The most distinctive residue at this site was a threonine in a target loop, surrounded in the starting model by aromatic side chains and a leucine from the binder. The target was a glucose/sorbosone dehydrogenase domain-containing protein from Peptostreptococcaceae, possibly just one domain of it, and the binder was a 125-residue nanobody. All structures and binding effects here were computed, and none was measured.

Target sequence: MIHSGEDTWAPSGIAFANQGPWQDKLLVATLRGQQLLIFSLNEDGTIVENIESLFENEYGRLRDVIQGKDGSIYIATSNRDGQGDPDITDDKIIRLIEK

Starting nanobody: QVQLVESGGGLVQAGGSLRLSCAASGRTDDILLIGWFRQAPGKEREFVAAIIWSRGSTYYADSVKGRFTISRDNAKNTVYLQMNSLKPEDTAVYYCAAFSRDNLGENLRELFGYWGQGTQVTVSS

A model of the two together, with the target as the first chain:
């Protein structure tokens, strides 16, 4: 559902990564966008220097993202929220392990 | 659209405490992140602290860790910055800023699309 029609990704959850390969990046989980956005920021955190994406259309709607104490990134799906296209194994927690 | 109003600034002696408030109004459901920034005369603006609107996770600049605490009152759409053990070098204008869903776009360059007017904090020795 587009809240007031202002964005195409429907961002839902965010986290700032403070360790590992995504250190100092802002992570944004998107529902309609079905991807994780990774923002590179300038020194004071106000300028977006680059945006990368992961999991585009791979796991459906992404509701939230956190960095755990172990440095891993955890992403929750939301495919059974009335807007998604769930399969039998939904919803999931996806873990990205630091190399 | 989001409007932000800071309050709580003032003059305090070194070692003292102040609590700043950032009252949000308008489309507050769209807020993803609130940050506090500060700028002293003749210096560049610097990050102080941030809080994730929905979850309450917090982030701090190294210079304020252990002394400042950012928090949110969900009932009032207000974010606080509790500043303890204040030092003269904390003297600055403090600004709150919001990253909102409507800031997110194809050519996003400035993360924070909404800013307050600022509140002065002066720490005397």
């Amino acid at each position: 559902m587009i809240h007031s029609g202002e964005d195409t990704w429907a961002p839902s959850g965010i986290a700032f990564a403070n360790q590992g390969p995504w250190q100092d990046k802002l992570l944004v989980a998107t529902l309609r966008g079905q991807q994780l956005l990774i923002f590179s920021l300038n020194e004071d955190g106000t300028i977006v220097e680059n945006i990368e994406s992961l999991f585009e259309n791979e796991y459906g709607r992404l509701r939230d993202v956190i960095q755990g104490k172990d440095g891993s990134i955890y992403i929750a799906t939301s495919n059974r929220d009335g807007q998604g296209d769930p399969d039998i194994t939904d919803d999931k927690i996806i873990r990205l392990i630091e190399k | 659209q989001v409007q932000l109003v800071e309050s709580g600034g003032g003059l305090v002696q070194a070692g003292g405490s102040l609590r700043l408030s950032c009252a949000a109004s308008g489309r507050t459901d769209d807020i993803l992140l609130i940050g506090w920034f500060r700028q002293a005369p003749g210096k560049e603006r610097e990050f102080v602290a941030a809080i994730i609107w929905s979850r309450g996770s917090t982030y701090y600049a190294d210079s304020v860790k252990g002394r400042f605490t950012i928090s949110r009152d969900n009932a009032k759409n207000t974010v606080y910055l509790q500043m303890n053990s204040l030092k003269p070098e904390d003297t600055a204008v403090y600004y709150c800023a919001a990253f909102s869903r409507d800031n997110l776009g194809e050519n996003l360059r400035e993360l924070f699309g909404y800013w307050g007017q600022g509140t002065q904090v002066t720490v005397s020795s």

Numbering runs sequentially along each chain, without an antibody scheme. Each candidate was built from, and compared with, the best design up to that point, called the parent.

## Candidate 1: L111G

With L111G, predicted binding deteriorated sharply versus the parent. Leu111, in the binder's CDR3, had nestled against target Leu26, Phe39, Leu41, Thr46 and Val48 and made a backbone hydrogen bond with Thr46. With glycine, the complex could no longer be modelled reliably. Removing the side chain probably left this largely hydrophobic patch uncovered and loosened the loop.

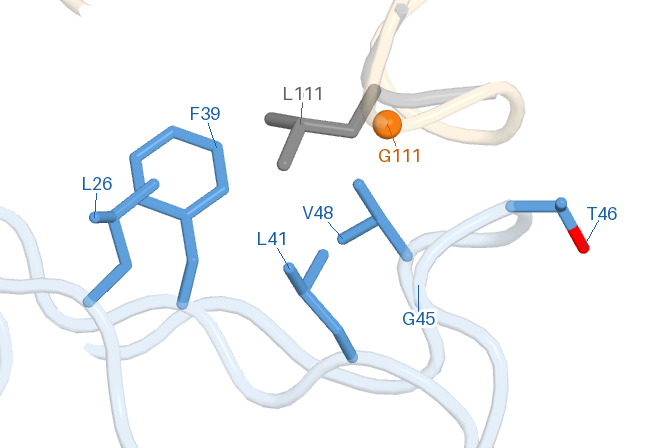
L111G beside target Leu26, Phe39, Leu41, Thr46 and Val48, with the old side chain in gray, the new residue in orange and target residues in blue. Only one of the repeated predictions is pictured each time, with dashes for its possible hydrogen bonds; some don't hold up in repeat predictions, and the text doesn't count them.

## Candidate 2: R55Y

R55Y was likely a wash for binding. Arg55 in CDR2 had formed a salt bridge with target Asp64, hydrogen-bonded to the backbone of Ile14 and Val65, and leaned on Ile66. Tyrosine gave those up but lay against Asp64 and hydrogen-bonded to it, which apparently compensated. The parent kept its arginine.

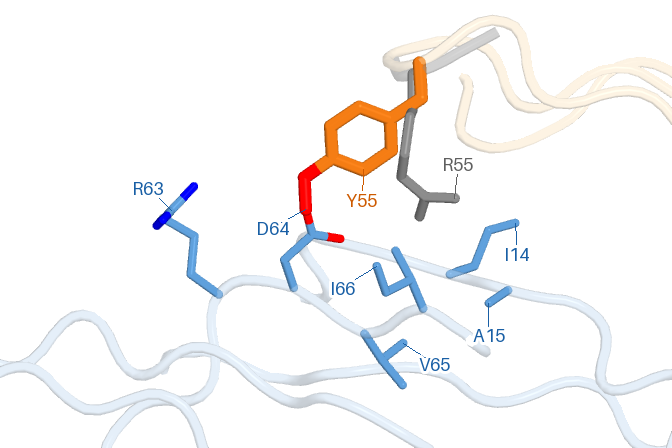
R55Y with target Ile14, Asp64, Val65 and Ile66.

## Candidate 3: R55K

Following R55K, the complex showed weaker predicted binding, and the replacement was dropped. Lysine preserved the salt bridge to target Asp64 and the bonds to the Ile14 and Val65 backbone, losing only the Ile66 contact. Tyrosine had lost that too without penalty, so it was an incomplete explanation. Possibly the site suited a broad, flat group, which arginine and tyrosine have and lysine lacks.

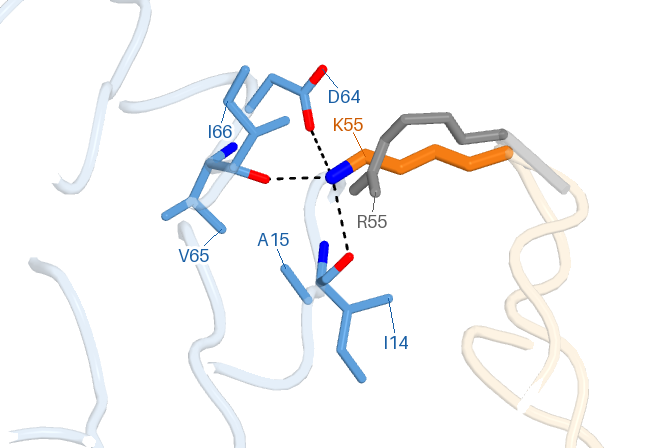
R55K with target Ile14, Asp64, Val65 and Ile66.

## Candidate 4: I52W

When the binder received I52W, its predicted affinity fell. Ile52 in CDR2 had rested on Ile14, in a target strand, and the tryptophan version gave no trustworthy binding geometry. The indole may have been too bulky for a space that suited a compact aliphatic side chain. Ile52 stayed.

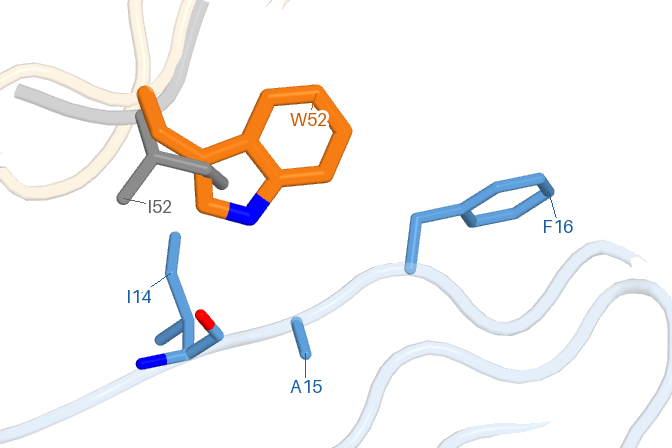
I52W near target Ile14, Ala15 and Phe16.

## Candidate 5: D30T

D30T lowered computed binding relative to the parent and was discarded. Neither aspartate nor threonine at this CDR1 position touched the target consistently. Elsewhere, however, binder Leu32 lost contact with target Pro11, and binder Arg109 with target Ile47. The effect was presumably indirect, perhaps through the shape of CDR1.

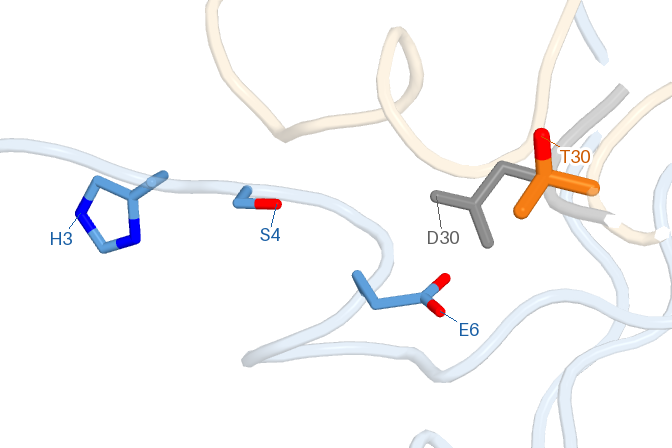
D30T with target His3, Ser4 and Glu6.

## Candidate 6: L32H

L32H was likely a setback for binding. Leu32 in CDR1 had sat against target Pro11 and Ile14, whereas histidine only grazed these and Ser12. Binder Arg101 also lost its hydrogen bond to the Pro11 backbone, and Leu108 and Arg109 slipped off target Val48 and Ile47, respectively. A polar ring seemed a poor match for this nonpolar surface, and leucine remained.

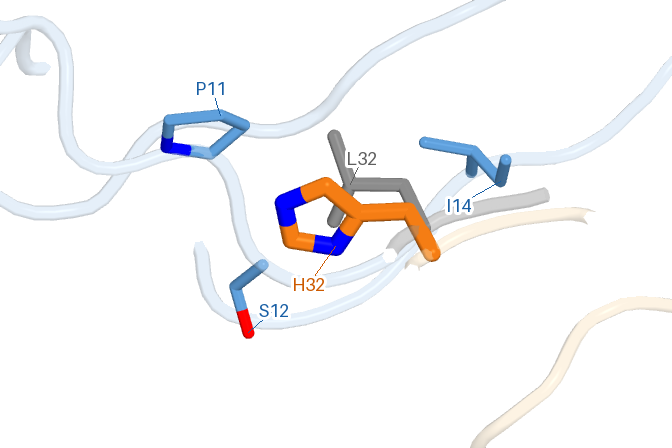
L32H with target Pro11, Ser12 and Ile14.

## Candidate 7: L111A

Following L111A, modelled binding was severely impaired. As with glycine, no dependable complex emerged. Alanine has more ordinary backbone preferences, so glycine's flexibility was unlikely to be the whole problem. Together, the two results suggested that leucine's bulk was needed to reach target Leu26, Phe39, Leu41 and Val48.

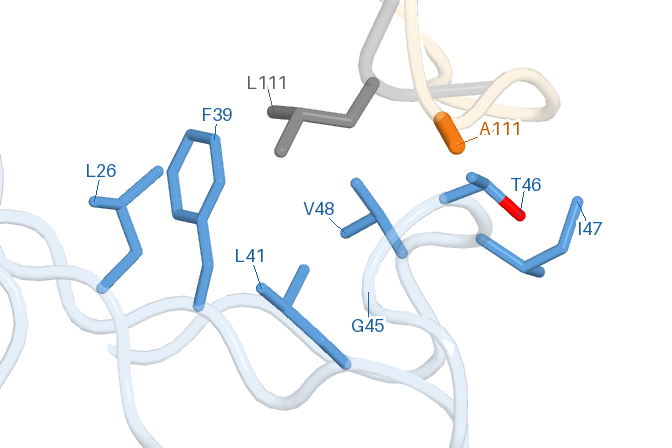
L111A with target Leu26, Phe39, Leu41, Thr46 and Val48.

## Candidate 8: F112Y

With F112Y in the binder, predicted affinity rose, and this candidate became the parent. Tyrosine at this CDR3 position lay against target Thr46, just as phenylalanine had. Binder Leu33 gained a contact with target Phe16, while Leu111 lost its packing against Thr46. No hydrogen bond appeared for the added hydroxyl, so the gain may have come from a subtle reseating of the binder.

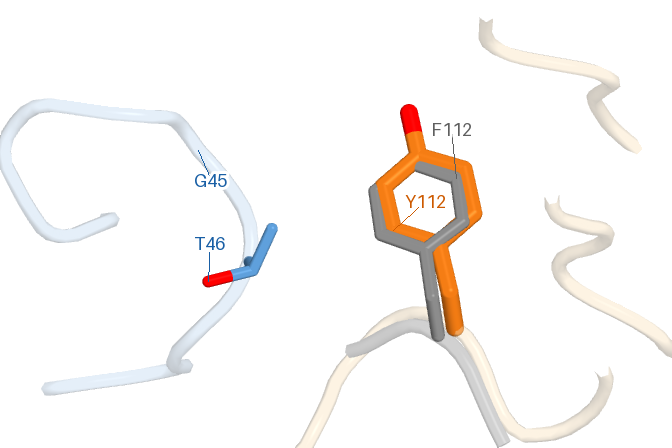
F112Y beside target Gly45 and Thr46.

## Candidate 9: Y59L

Y59L left predicted binding about level with the parent. Tyr59 in CDR2 had both touched target Phe16 and hydrogen-bonded to its backbone, and leucine kept only the nonpolar contact. Binder Ile52 picked up target Ala15 and Phe16, while Phe99 lost target Leu26. The hydrogen bond thus looked dispensable, perhaps offset by the new packing, but the replacement was not carried forward.

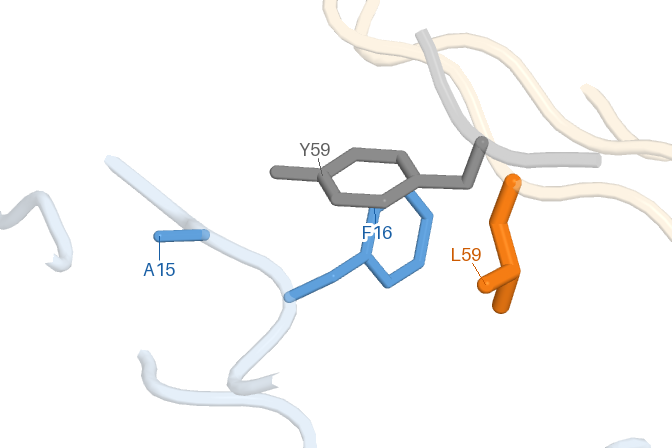
Y59L with target Ala15 and Phe16.

## Candidate 10: F99I

F99I was likely an improvement in binding, and it joined F112Y in the parent. Phe99 in CDR3 had contacted target Leu26, whereas isoleucine settled against Ile14. Binder Leu111 also regained its packing on Thr46. The smaller, branched side chain may have fitted better between these hydrophobic strand residues, letting the rest of CDR3 sit closer.

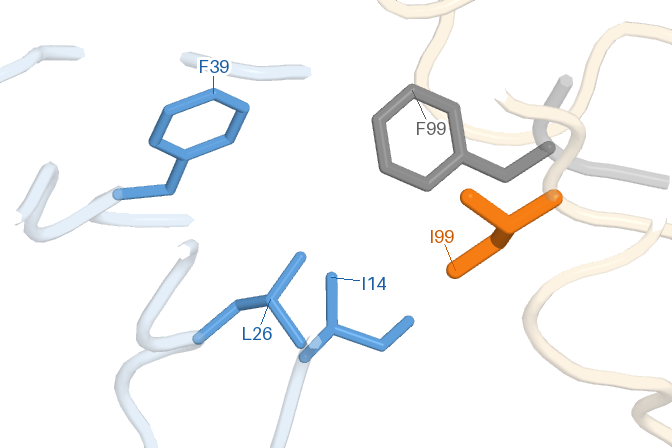
F99I among target Ile14, Leu26 and Phe39.

## Candidate 11: E106R

Following E106R, computed binding was essentially unchanged, and the parent stood. Glu106 in CDR3 had no persistent partner, and arginine merely brushed target His3 and Ser4. Binder Leu104 gained a contact with target Val28, to no evident benefit. Tolerance of a full charge reversal suggested a peripheral position.

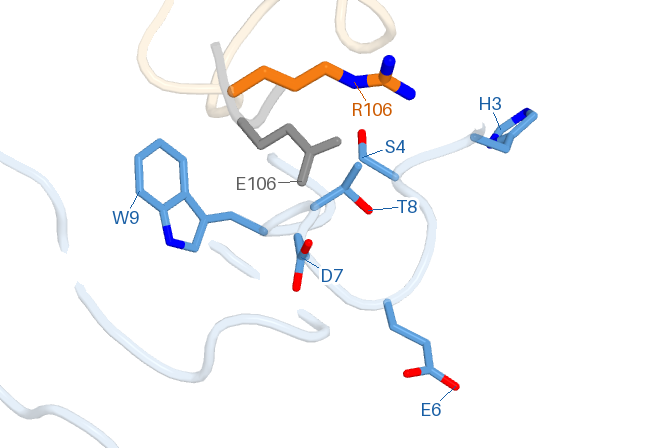
E106R near target His3, Ser4, Glu6 and Asp7.

## Candidate 12: N107Y

When N107Y was introduced, predicted affinity held steady. Asn107 in CDR3 had made no lasting contact, and tyrosine only skimmed Ile2 at the start of the target chain. An aromatic ring generally helps when it can bury surface, and this one apparently buried little. It was not kept.

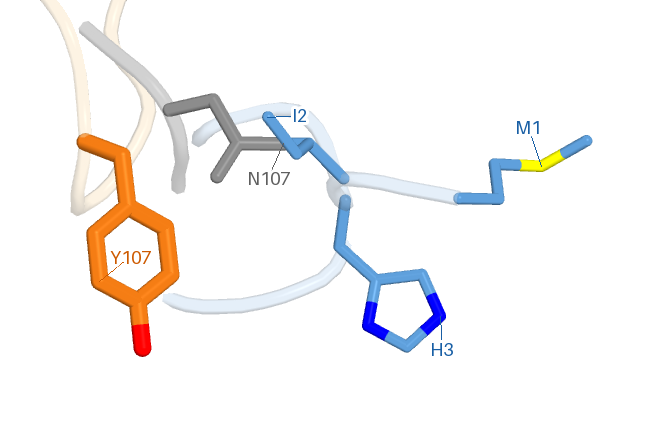
N107Y near target Met1, Ile2 and His3.

## Candidate 13: L32M

With L32M, modelled binding stayed close to the parent's. By then, Leu32 rested only on target Ile14, and methionine spread across Pro11, Ser12, Gly13 and Ile14. The wider footprint brought no clear gain, so leucine stayed. Set beside the histidine result, this suggested that nonpolar character mattered more here than exact shape.

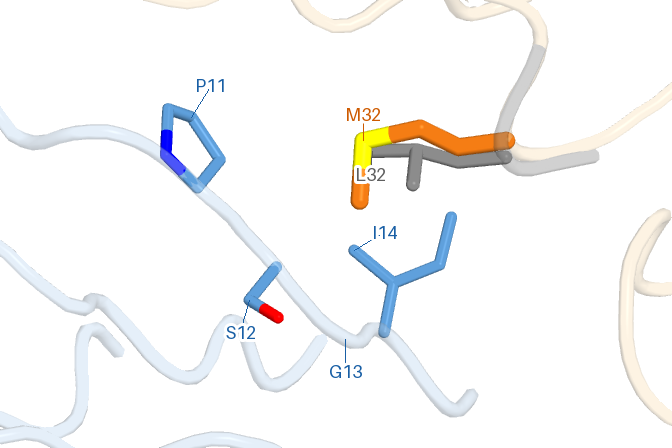
L32M along target Pro11, Ser12, Gly13 and Ile14.

## Candidate 14: L33F/R55K/L104M/L111G

L33F/R55K/L104M/L111G was likely a major setback for binding, and no credible complex was obtained. In the parent, Leu33 in CDR1 had touched target Ile14 and Phe16, Arg55 had engaged Asp64 and Ile66, Leu104 in CDR3 had met Pro11, and Leu111 had covered the patch around Phe39. L111G alone had been enough to disrupt an earlier parent, making it the main suspect, and R55K had also been unfavorable. L33F and L104M could not be judged separately.

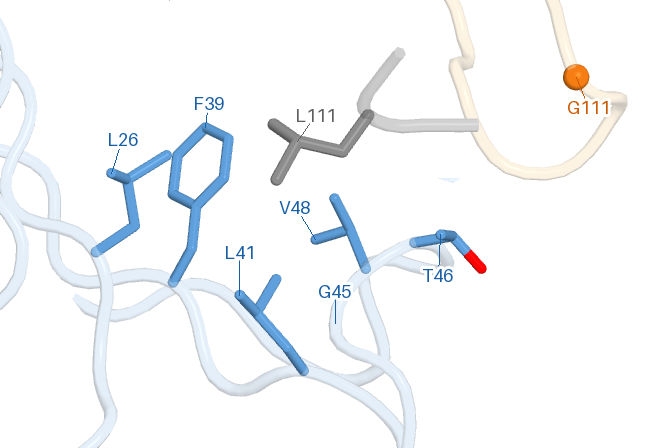
The L111G replacement in this candidate, with target Leu26, Phe39, Leu41, Thr46 and Val48.

## Candidate 15: E106S

Following E106S, the complex showed much the same predicted binding, and the replacement was not adopted. Serine made only a glancing contact with target Glu6, where glutamate had had no regular partner. Binder Leu104 again reached target Val28. Acidic, basic and small neutral side chains had now performed alike here.

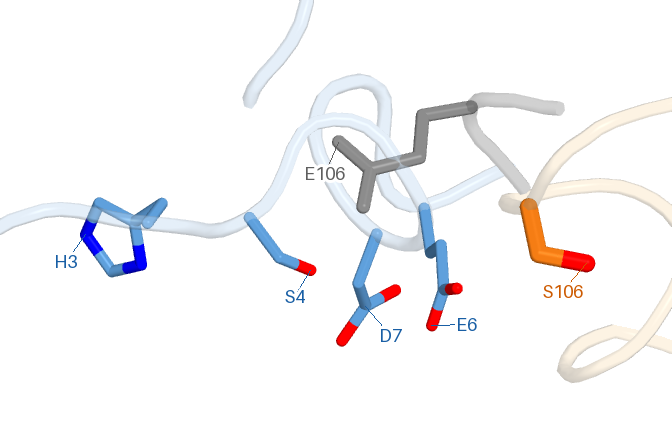
E106S near target His3, Ser4, Glu6 and Asp7.

## Candidate 16: Y112H

When the binder received Y112H, its predicted affinity fell steeply. Tyr112 had lain against target Thr46, but with histidine the binder could not be placed with any certainty. The smaller, more polar ring probably failed to supply the packing that both phenylalanine and tyrosine had provided. Tyrosine stayed.

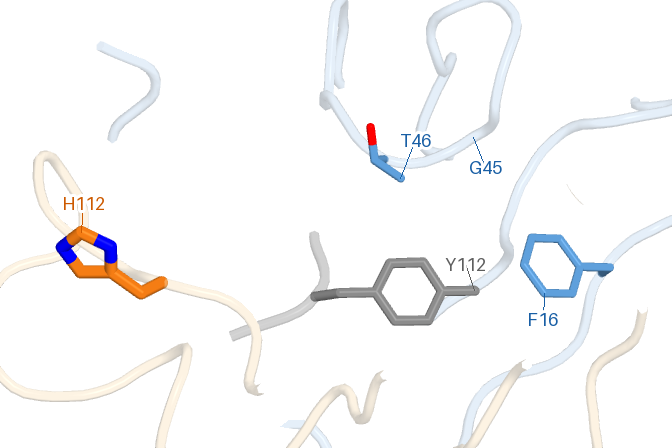
Y112H with target Phe16, Gly45 and Thr46.

## Candidate 17: G105D/E106R/L108N/E110N

With G105D/E106R/L108N/E110N, all in CDR3, predicted binding improved, and the whole set entered the parent. Gly105 had scarcely reached target Trp9, while Asp105 packed against Thr8 and hydrogen-bonded to the Trp9 backbone. Arg106, like the glutamate before it, had no stable partner. Asn108 gave up leucine's packing on Phe39 and Val48, keeping a faint touch on Val48. Asn110 only grazed Thr46 and Ile47, where glutamate had rested on Ile47.

The new attachment through Asp105 was a plausible source of the gain, and E106R alone had been neutral. Still, the other replacements were never tested singly, so the credit belonged to the set.

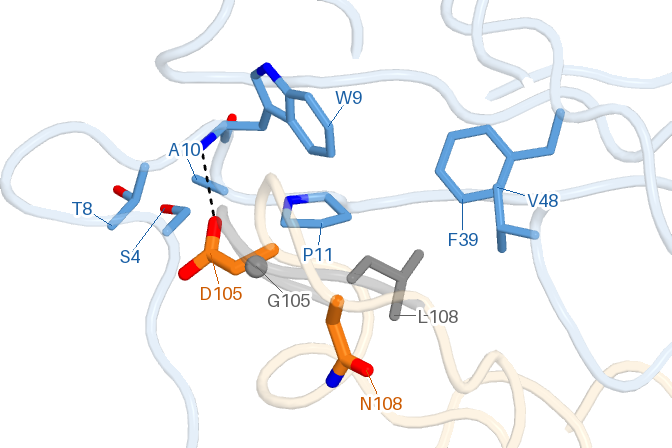
G105D and L108N with target Thr8, Trp9, Phe39 and Val48.

## Candidate 18: Y112L

Y112L was likely a large setback for binding and was rejected. Tyrosine had still been resting on target Thr46, and leucine yielded no reliable docking arrangement. Hydrophobicity alone therefore seemed insufficient. Taken with histidine, the result pointed to a need for a six-membered aromatic ring, perhaps to support the CDR3 loop as well as to meet Thr46.

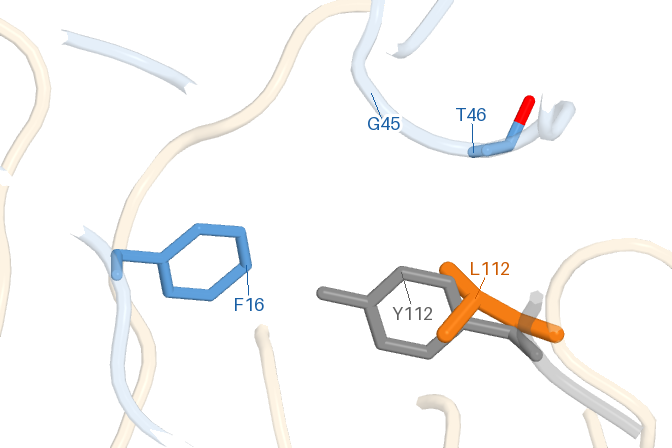
Y112L with target Phe16, Gly45 and Thr46.

## What this target wants from a binder

The best design overall was candidate 17, carrying F99I/G105D/E106R/L108N/E110N/F112Y. Its predicted binding was far better than the starting nanobody's, and its interface was modelled with confidence.

Final nanobody: QVQLVESGGGLVQAGGSLRLSCAASGRTDDILLIGWFRQAPGKEREFVAAIIWSRGSTYYADSVKGRFTISRDNAKNTVYLQMNSLKPEDTAVYYCAAISRDNLDRNNRNLYGYWGQGTQVTVSS

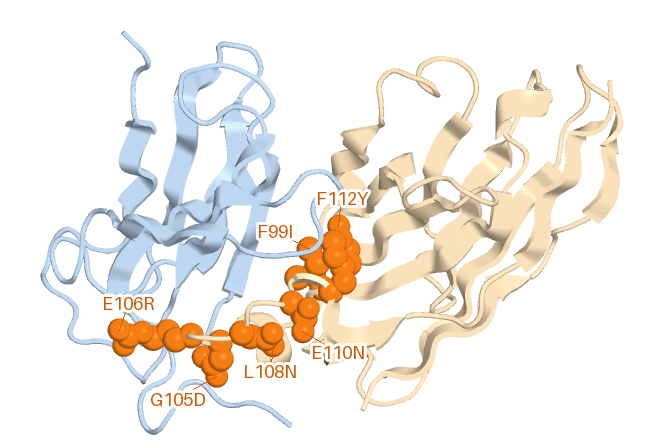
The whole final complex, with the target in pale blue, the binder in pale orange and side chains that differ from the start as orange spheres.

Above all, the predictions favored a firm hold on the target's Thr46 loop and the hydrophobic patch beside it. That meant leucine at binder position 111, covering Leu26, Phe39, Leu41 and Val48, and tyrosine, or less favorably phenylalanine, at 112. Backbone bonds from binder Leu111 to Thr46 and from Arg109 to Val48 secured the loop. Framework Phe37 and Trp115 also met Thr46, and Arg45 paired with target Asp44, though none of these was varied. Binder Glu44 sat near target Glu43, a possible repulsion that went untested.

Around target Ile14, the predictions favored moderately sized nonpolar side chains: isoleucine at binder positions 52 and 99, and leucine or methionine at 32. Arginine or tyrosine at 55 suited target Asp64, and tyrosine or leucine at 59 suited Phe16. Asp105, reaching Thr8 and Trp9, was favored as part of its set, while 106 and 107 tolerated the replacements tried.

The changes to avoid, by these predictions, were chiefly shrinking Leu111 or putting histidine or leucine at 112. Smaller penalties came with tryptophan at 52, histidine at 32, lysine at 55 and threonine at 30, even though that last position made no steady contact with the target.